Student: The target is PurS, a subunit of phosphoribosylformylglycinamidine synthase from a Dadabacteria bacterium.

Target sequence: MKQFSVKIEVKLKPVVLDPQGKAVLNALSGLGFSGVSDARVGKIVELTMEGASADEVGRKADEMCRKLLSNPVIEDSSVEITEK

Starting nanobody, numbered sequentially: DVQLQESGGGLVQAGGSLRLSCAASGSILDFKEIGWWRQAPGKEREFVARIYKGKWVVLADSVKGRFTISIDSAENTLALQMNRLKPEDTAVYYCFADLFGQYWGQGTQVTVSS

Predicted structure:
């Protein structure tokens, strides 16, 4: 079994309204920062996984995204794997 | 047969950046994997980065956080963006692909001076 570091990024789909991003944008304006026209907020989940191959780890990470880490209706996820 | 052509190598100072490109015959998105390996003088060829089944980026630990691999589907090219280069990154960089067999490019030299 090999050990892998897995970074998963979860972001709202571009067409989906981002209330947290809007809250961040409003807060930045209130603090005096100008020139910011948009803000969007996402999540990063970092895992340490064991597996026989990157293919196995990738399939499991995709399943984790579908079942827990993202809502595929409103979010996109991406997986980056580092072999150790 | 898949043909691979690397470009973008050269001489750069430590801390600098370089972008490698690999042009492939055939649609890169159909490959089982495509990526980069490197070989320094007197050393075995070592894995750098690859994209597996067009969707999973796999990085060697030694380049994590410094190198970014991507596919430009419109240009049908594979790219390797190399940042914060170190003298230890000096090597011949080979584009590698697996479709219905393994294919290698001829390599492009990257030299990082201190």
């Amino acid at each position: 079994m090999k050990q892998f570091s897995v970074k998963i990024e979860v972001k709202l789909k571009p067409v989906v309204l981002d209330p947290q991003g809007k809250a961040v944008l409003n807060a930045l304006s209130g603090l005096g920062f100008s020139g910011v026209s948009d803000a969007r907020v996402g999540k990063i989940v970092e895992l340490t996984m064991e597996g026989a191959s990157a293919d196995e780890v990738g399939r499991k990470a995709d399943e984790m995204c579908r079942k827990l880490l993202s809502n595929p209706v409103i979010e996109d996820s991406s997986v980056e794997i580092t072999e150790k | 047969d898949v043909q691979l052509q690397e470009s973008g190598g050269g001489l750069v100072q430590a801390g600098g950046s370089l972008r490698l490109s690999c042009a492939a015959s055939g649609s890169i998105l159909d490959f089982k994997e495509i990526g980069w390996w490197r070989q320094a003088p007197g050393k075995e060829r070592e894995f750098v980065a690859r994209i597996y089944k067009g969707k999973w980026v796999v990085l060697a630990d030694s380049v994590k956080g410094r190198f970014t691999i991507s596919i430009d589907s419109a240009e049908n090219t594979l790219a390797l963006q190399m940042n914060r280069l170190k003298p230890e990154d000096t090597a011949v960089y080979y584009c590698f692909a697996d479709l219905f067999g393994q294919y290698w490019g001829q390599g492009t030299q990257v030299t990082v001076s201190s």

Tutor: Every structure and binding outcome here is predicted, and nothing is measured.

Student: The starting design has no reliable pose, so its CDR2 residue Tyr52 has no known partner. What does Y52R do?

Tutor: It is computed to be favorable and becomes the current lead. Arg52 forms a salt bridge with Asp55 on a target helix, and that charge pairing probably helps settle the nanobody.

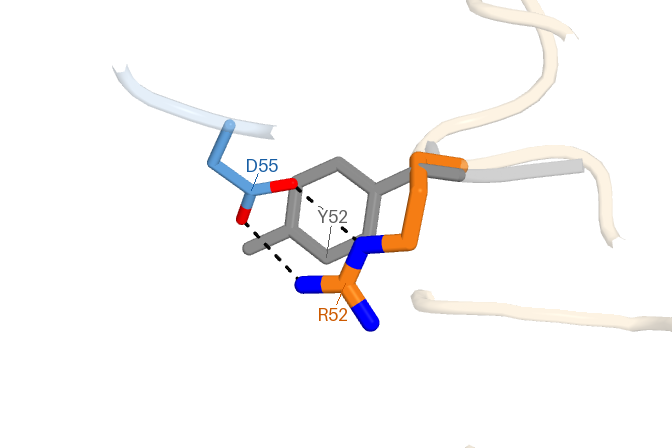
Y52R near the target's Asp55, with the old side chain gray, the new orange and target residues blue. The close-ups each come from a single predicted structure, whose polar contacts are dashed; only those that persist from model to model count as bonds in the text.

Student: What about K55R with W56H, also in CDR2? Lys55 pairs with the target's Asp62, while Trp56 hydrogen-bonds to that residue and packs against it, Asp55, Gly58, Arg59 and Val79.

Tutor: This design comes out far behind in the prediction, with no dependable pose. Histidine probably cannot cover the surface that tryptophan does, though either mutation could contribute.

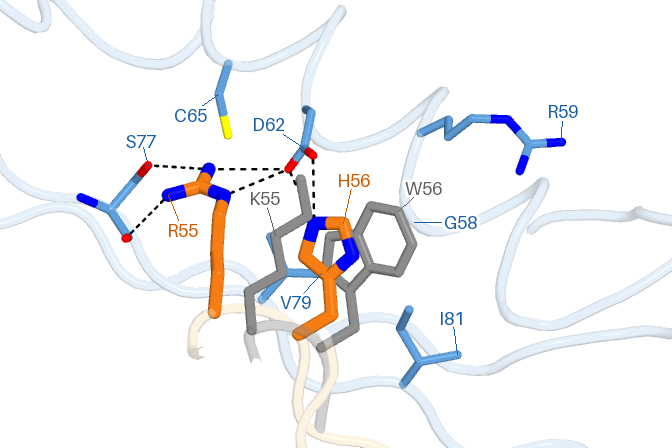
W56H and K55R, with target residues including Gly58, Arg59, Asp62 and Val79.

Student: And R52H, W56N and L59Y? Besides Arg52's salt bridge and Trp56's packing, this involves Leu59, which rests on the target's Glu80 and makes backbone hydrogen bonds to Ile81 and Glu83.

Tutor: They are expected to hurt badly, and the placement becomes uncertain. Trading a broad ring for small, polar asparagine is a plausible cause, but the effects can't be separated.

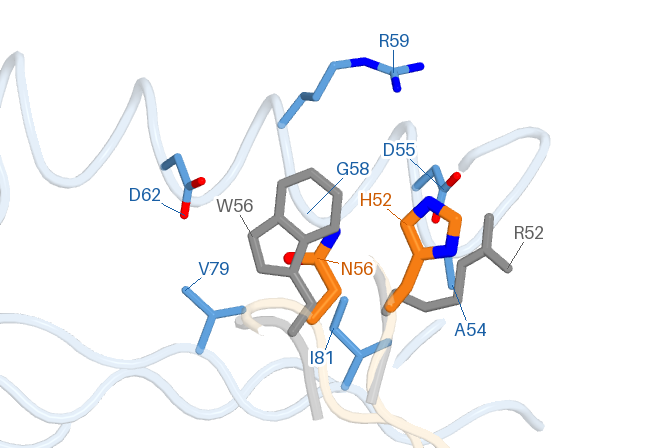
W56N and R52H laid onto the earlier pose, near the target's Asp55, Gly58, Arg59 and Val79.

Student: Asp30, in CDR1, has no lasting contact with the target. How does D30S fare?

Tutor: It is computed to be about neutral and is not kept. Ser30 also stays off the target. The nanobody's Lys53 gains a salt bridge to the target's Asp55, without evident benefit.

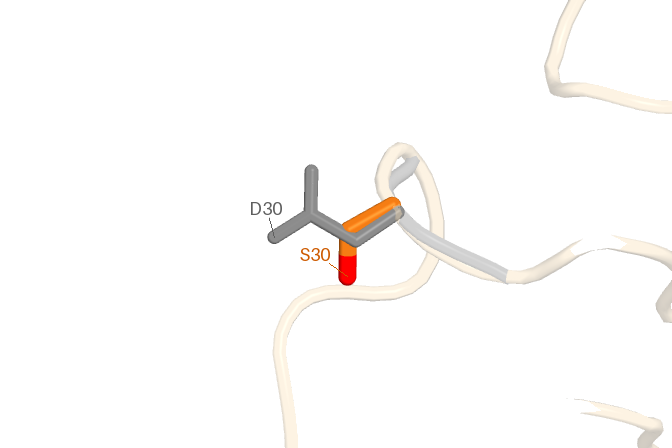
D30S, with no target residue close enough to draw.

Student: How about F31L, R52H and V57Y? Phe31 has no regular partner, Arg52 pairs with the target's Asp55, and Val57 lies against Glu80 while bonding backbone to backbone with Val79 and Ile81.

Tutor: The combination comes out ahead in the prediction and becomes the current lead. Leu31 makes no lasting contact, His52 only grazes the target's Asp55, and Tyr57 keeps the old contacts while adding packing on Val79. The nanobody's Arg50 shifts its salt bridge from the target's Glu83 to Asp55, and Trp56 moves its hydrogen bond from Asp62 to Asp55.

The nanobody's Lys53 also escapes the like-charged target Arg59, although its Glu33 now sits near the target's acidic Asp55. The rearrangement may explain the gain, but no single mutation can be credited.

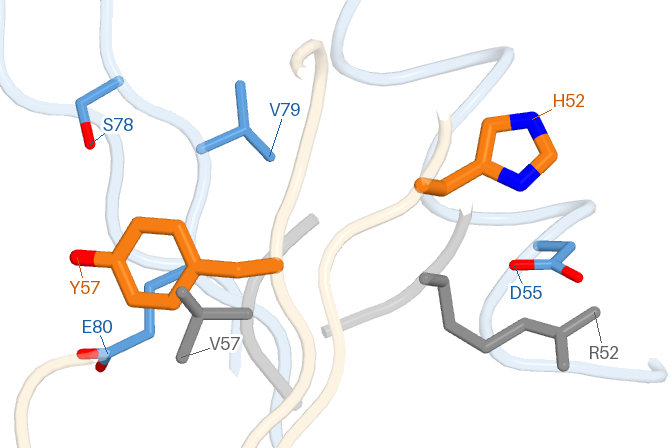
V57Y and R52H beside the target's Asp55, Ser78, Val79 and Glu80.

Student: What happens with K55R and W56Y? Lys55 now lies near the target's like-charged Arg66, and Trp56 packs across Asp55, Gly58, Arg59, Asp62, Val79 and Ile81.

Tutor: The pair is computed to be strongly unfavorable. Arg55 makes a salt bridge to the target's Asp62, and Tyr56 retains the hydrogen bond to Asp55, but the ring no longer packs on Arg59 or Asp62. That lost coverage may outweigh the new charge pair.

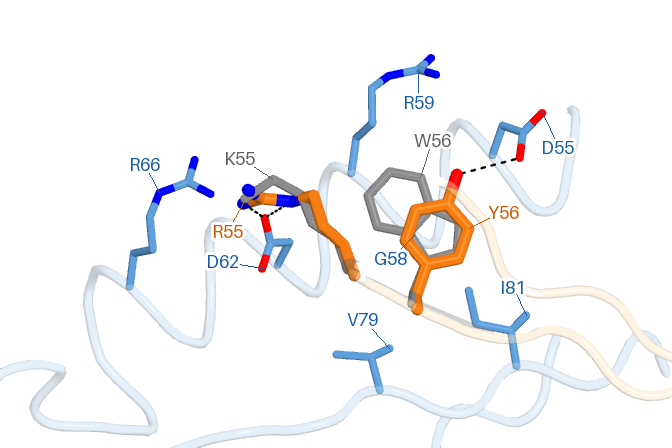
W56Y and K55R, with target residues including Asp55, Arg59, Asp62 and Arg66.

Student: And W56R with Y57N? Trp56 spans the target's helix and strand, and Tyr57 runs along Val79 to Ile81.

Tutor: That falls far behind in the prediction, leaving no trustworthy pose. Arginine might seem suited to the nearby acids, but it probably cannot replace a broad, rigid ring. Asn57's share is unclear.

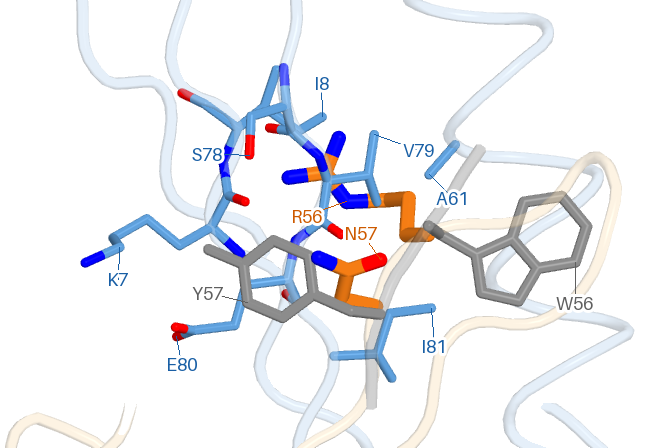
W56R and Y57N laid onto the earlier pose, with target residues including Val79, Glu80 and Ile81.

Student: Suppose those same residues, with the same contacts, are changed by W56F and Y57F?

Tutor: This is expected to hurt, though less severely. Phe56 still packs on the target's Asp55, Gly58, Val79 and Ile81, but loses Arg59, Asp62 and the hydrogen bond. Phe57 keeps the backbone bonds but stops packing on Val79. Phenylalanine is smaller than tryptophan and lacks its ring NH, which may account for the decline.

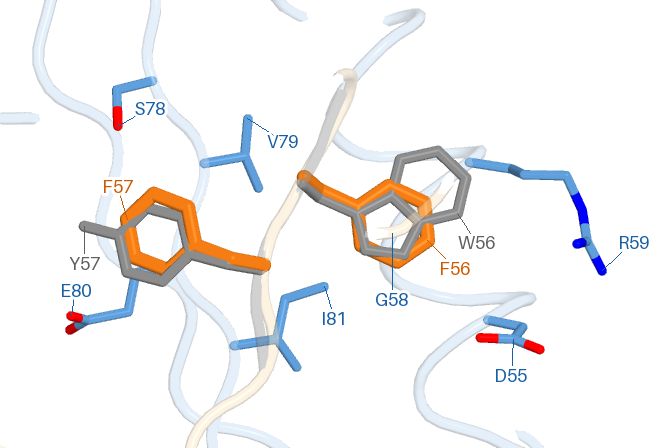
W56F and Y57F, with target residues including Asp55, Gly58, Arg59 and Val79.

Student: What of R50S and V58I, both in CDR2? Arg50 pairs with the target's Asp55, and Val58 touches Ala54 and Ile81.

Tutor: They are computed to be very unfavorable, and no clear pose emerges. Serine cannot make the salt bridge, and isoleucine may crowd valine's spot.

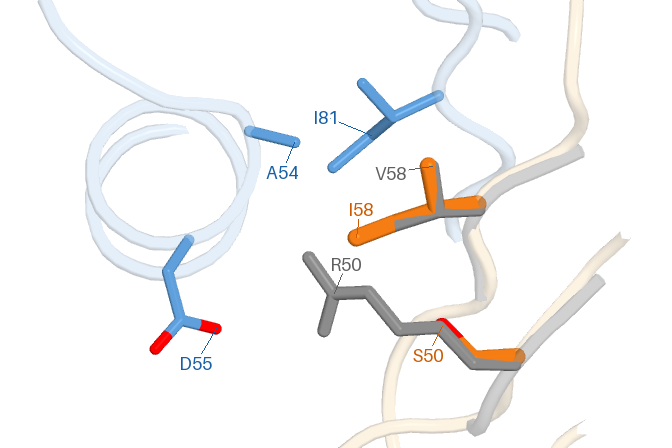
V58I and R50S near the target's Ala54, Asp55 and Ile81.

Student: And K55Y with V58L? Lys55 is near the target's Arg66, and Val58 sits against Ala54 and Ile81.

Tutor: The prediction puts this design far behind, without a reliable pose. Removing a like-charge pairing sounds useful, but tyrosine or leucine may fit poorly here. No contacts are available to say which.

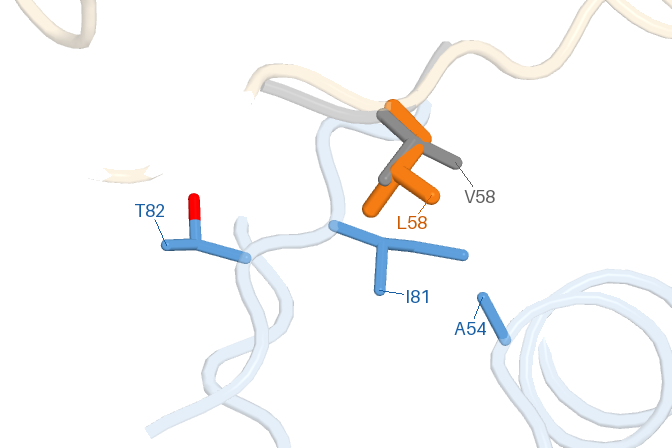
V58L beside the target's Ala54, Ile81 and Thr82.

Student: How do R50E and V58A fare, replacing the partners of the target's Asp55 and of its Ala54 and Ile81?

Tutor: They are expected to hurt greatly, and the pose is again uncertain. Glutamate would face an acid with another acid, while alanine would offer less nonpolar surface. Either could be responsible.

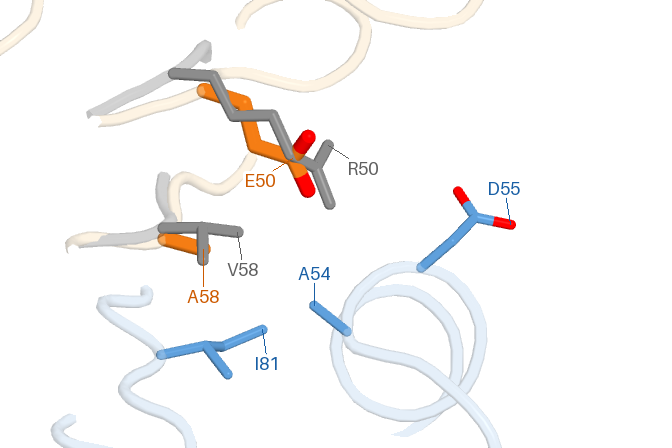
V58A and R50E near the target's Ala54, Asp55 and Ile81.

Student: What about W56K alone, given Trp56's broad packing and its hydrogen bond to the target's Asp55?

Tutor: It is computed to be highly unfavorable, with no convincing placement. This isolates position 56: a flexible, positive chain does not substitute for tryptophan. The target's Gly58 has no side chain, so it likely leaves a shallow hollow that a large, flat ring suits.

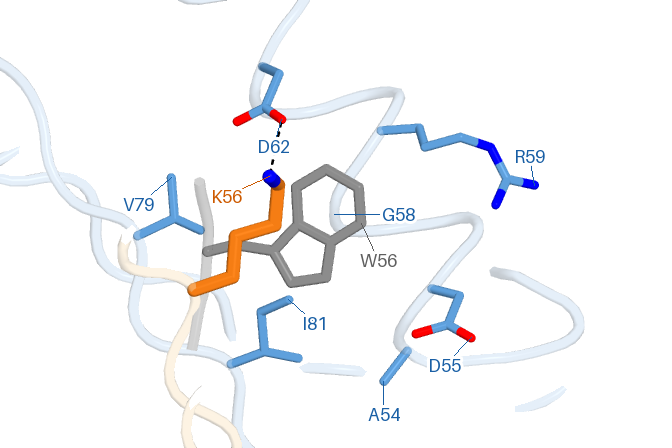
W56K, with target residues including Asp55, Gly58, Arg59, Asp62 and Val79.

Student: And L59V with F100R? Leu59 packs on the target's Glu80 and bonds to Ile81's backbone, while Phe100, in CDR3, makes no lasting target contact.

Tutor: These are expected to help, and both enter the current lead. Val59 keeps those contacts and adds a hydrogen bond from its backbone to the target's Thr82. Arg100 stays off the target. Valine favors extended strands, which may aid the pairing, but an indirect effect of Arg100 is possible.

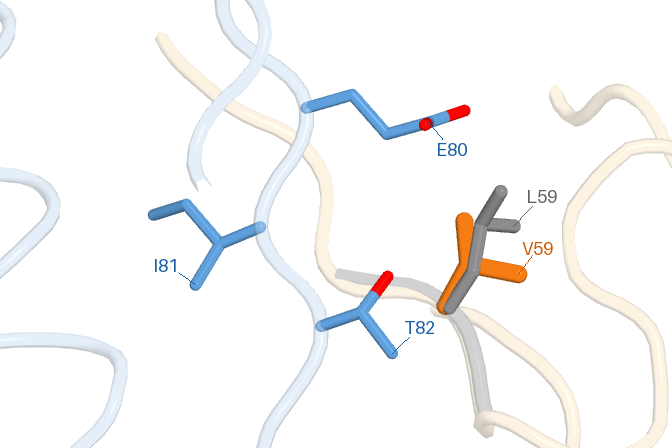
L59V beside the target's Glu80, Ile81 and Thr82.

Student: What do Y57S and D98E do? Tyr57 packs on the target's Val79 and Glu80 and bonds to the strand's backbone, while Asp98, in CDR3, has no regular partner.

Tutor: The design comes out ahead in the prediction and becomes the current lead. Ser57 gives up the packing but keeps the backbone bonds, and its hydroxyl bonds to the backbone of the target's Val79. Glu98 makes no lasting contact. The nanobody's His52 now packs on the target's Asp55 and its Lys64 bonds to Ser5, while its Val58 loses touch with Ile81. Backbone pairing seems to matter more than bulk at position 57, although the gain belongs to both mutations jointly.

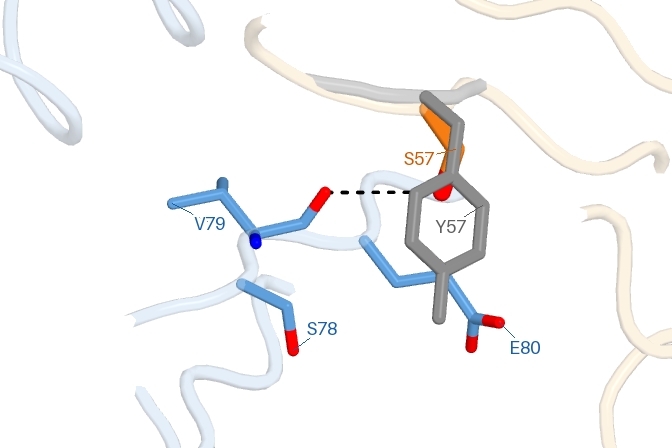
Y57S beside the target's Ser78, Val79 and Glu80.

Student: How about W56V and S57G? Trp56 covers the patch around the target's Gly58, and Ser57 bonds to Val79 and Ile81.

Tutor: They are computed to be sharply unfavorable, with no dependable pose. Valine is probably too small for that patch, and glycine may loosen the strand.

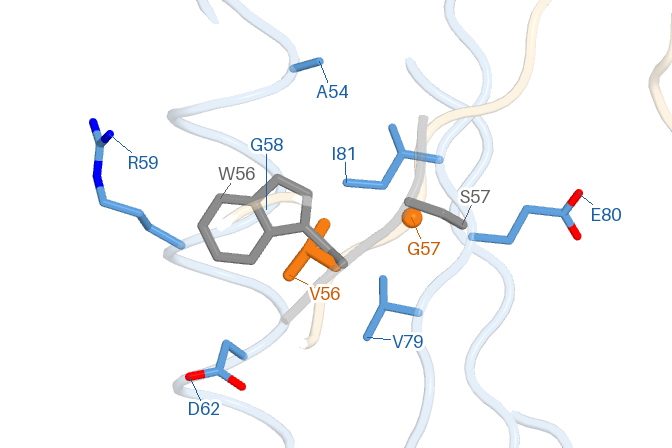
W56V and S57G, with target residues including Gly58, Arg59, Val79 and Ile81.

Student: And R50L, W56F and V58I? Arg50 pairs with the target's Asp55, Trp56 spans helix and strand, and Val58 touches Ala54.

Tutor: This lands far behind in the prediction and has no reliable pose. Removing the salt bridge, shrinking the ring and enlarging valine could each contribute.

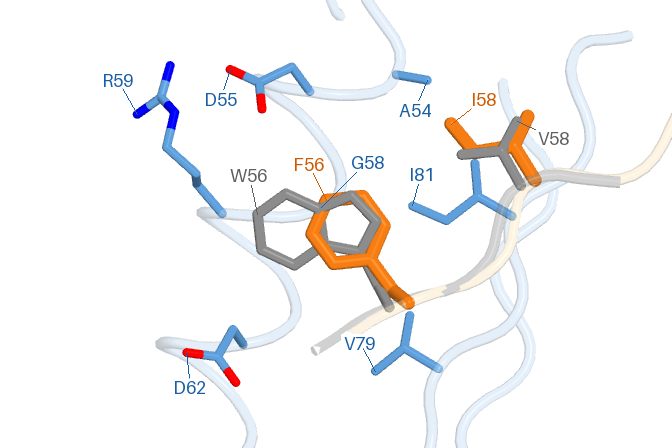
W56F and V58I, with target residues including Ala54, Asp55, Gly58 and Ile81.

Student: Which design is best overall?

Tutor: The one carrying F31L, Y52H, V57S, L59V, D98E and F100R. It comes out far ahead of the start, with a confidently predicted interface.

Final sequence: DVQLQESGGGLVQAGGSLRLSCAASGSILDLKEIGWWRQAPGKEREFVARIHKGKWSVVADSVKGRFTISIDSAENTLALQMNRLKPEDTAVYYCFAELRGQYWGQGTQVTVSS

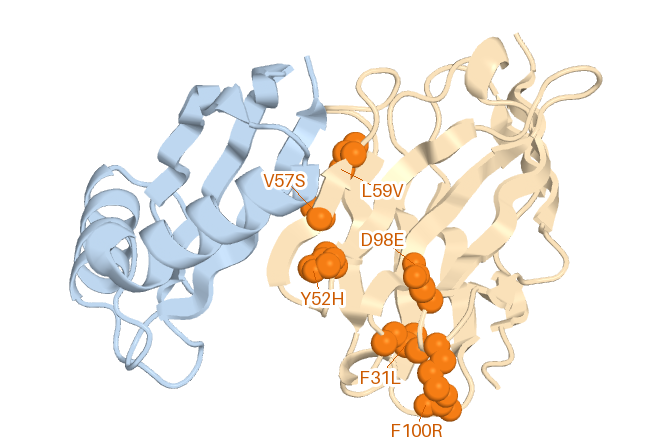
The final complex, with the target pale blue, the nanobody pale orange and side chains that differ from the start as orange spheres.

Student: So what does this target want from a binder?

Tutor: The predictions favor a CDR2 that pairs with the target's strand at Val79 to Thr82 and covers the neighboring helix. The best support is for tryptophan at nanobody position 56, packing around the target's Gly58 and hydrogen-bonding to Asp55. Arg50 supplies a positive partner for that acid, with His52 packed alongside.

Along the nanobody's strand, the predictions favor Ser57 and Val59 for hydrogen bonding, and compact, nonpolar Val58 against the target's Ala54. Framework residues Asp61 and Lys64 rest on the target's Thr82, with Lys64 also bonding to Ser5.

They argue against replacing Trp56, even with another aromatic. Removing Arg50's positive charge, resizing Val58 or changing Lys55 also looks risky, though those mutations only appear alongside others.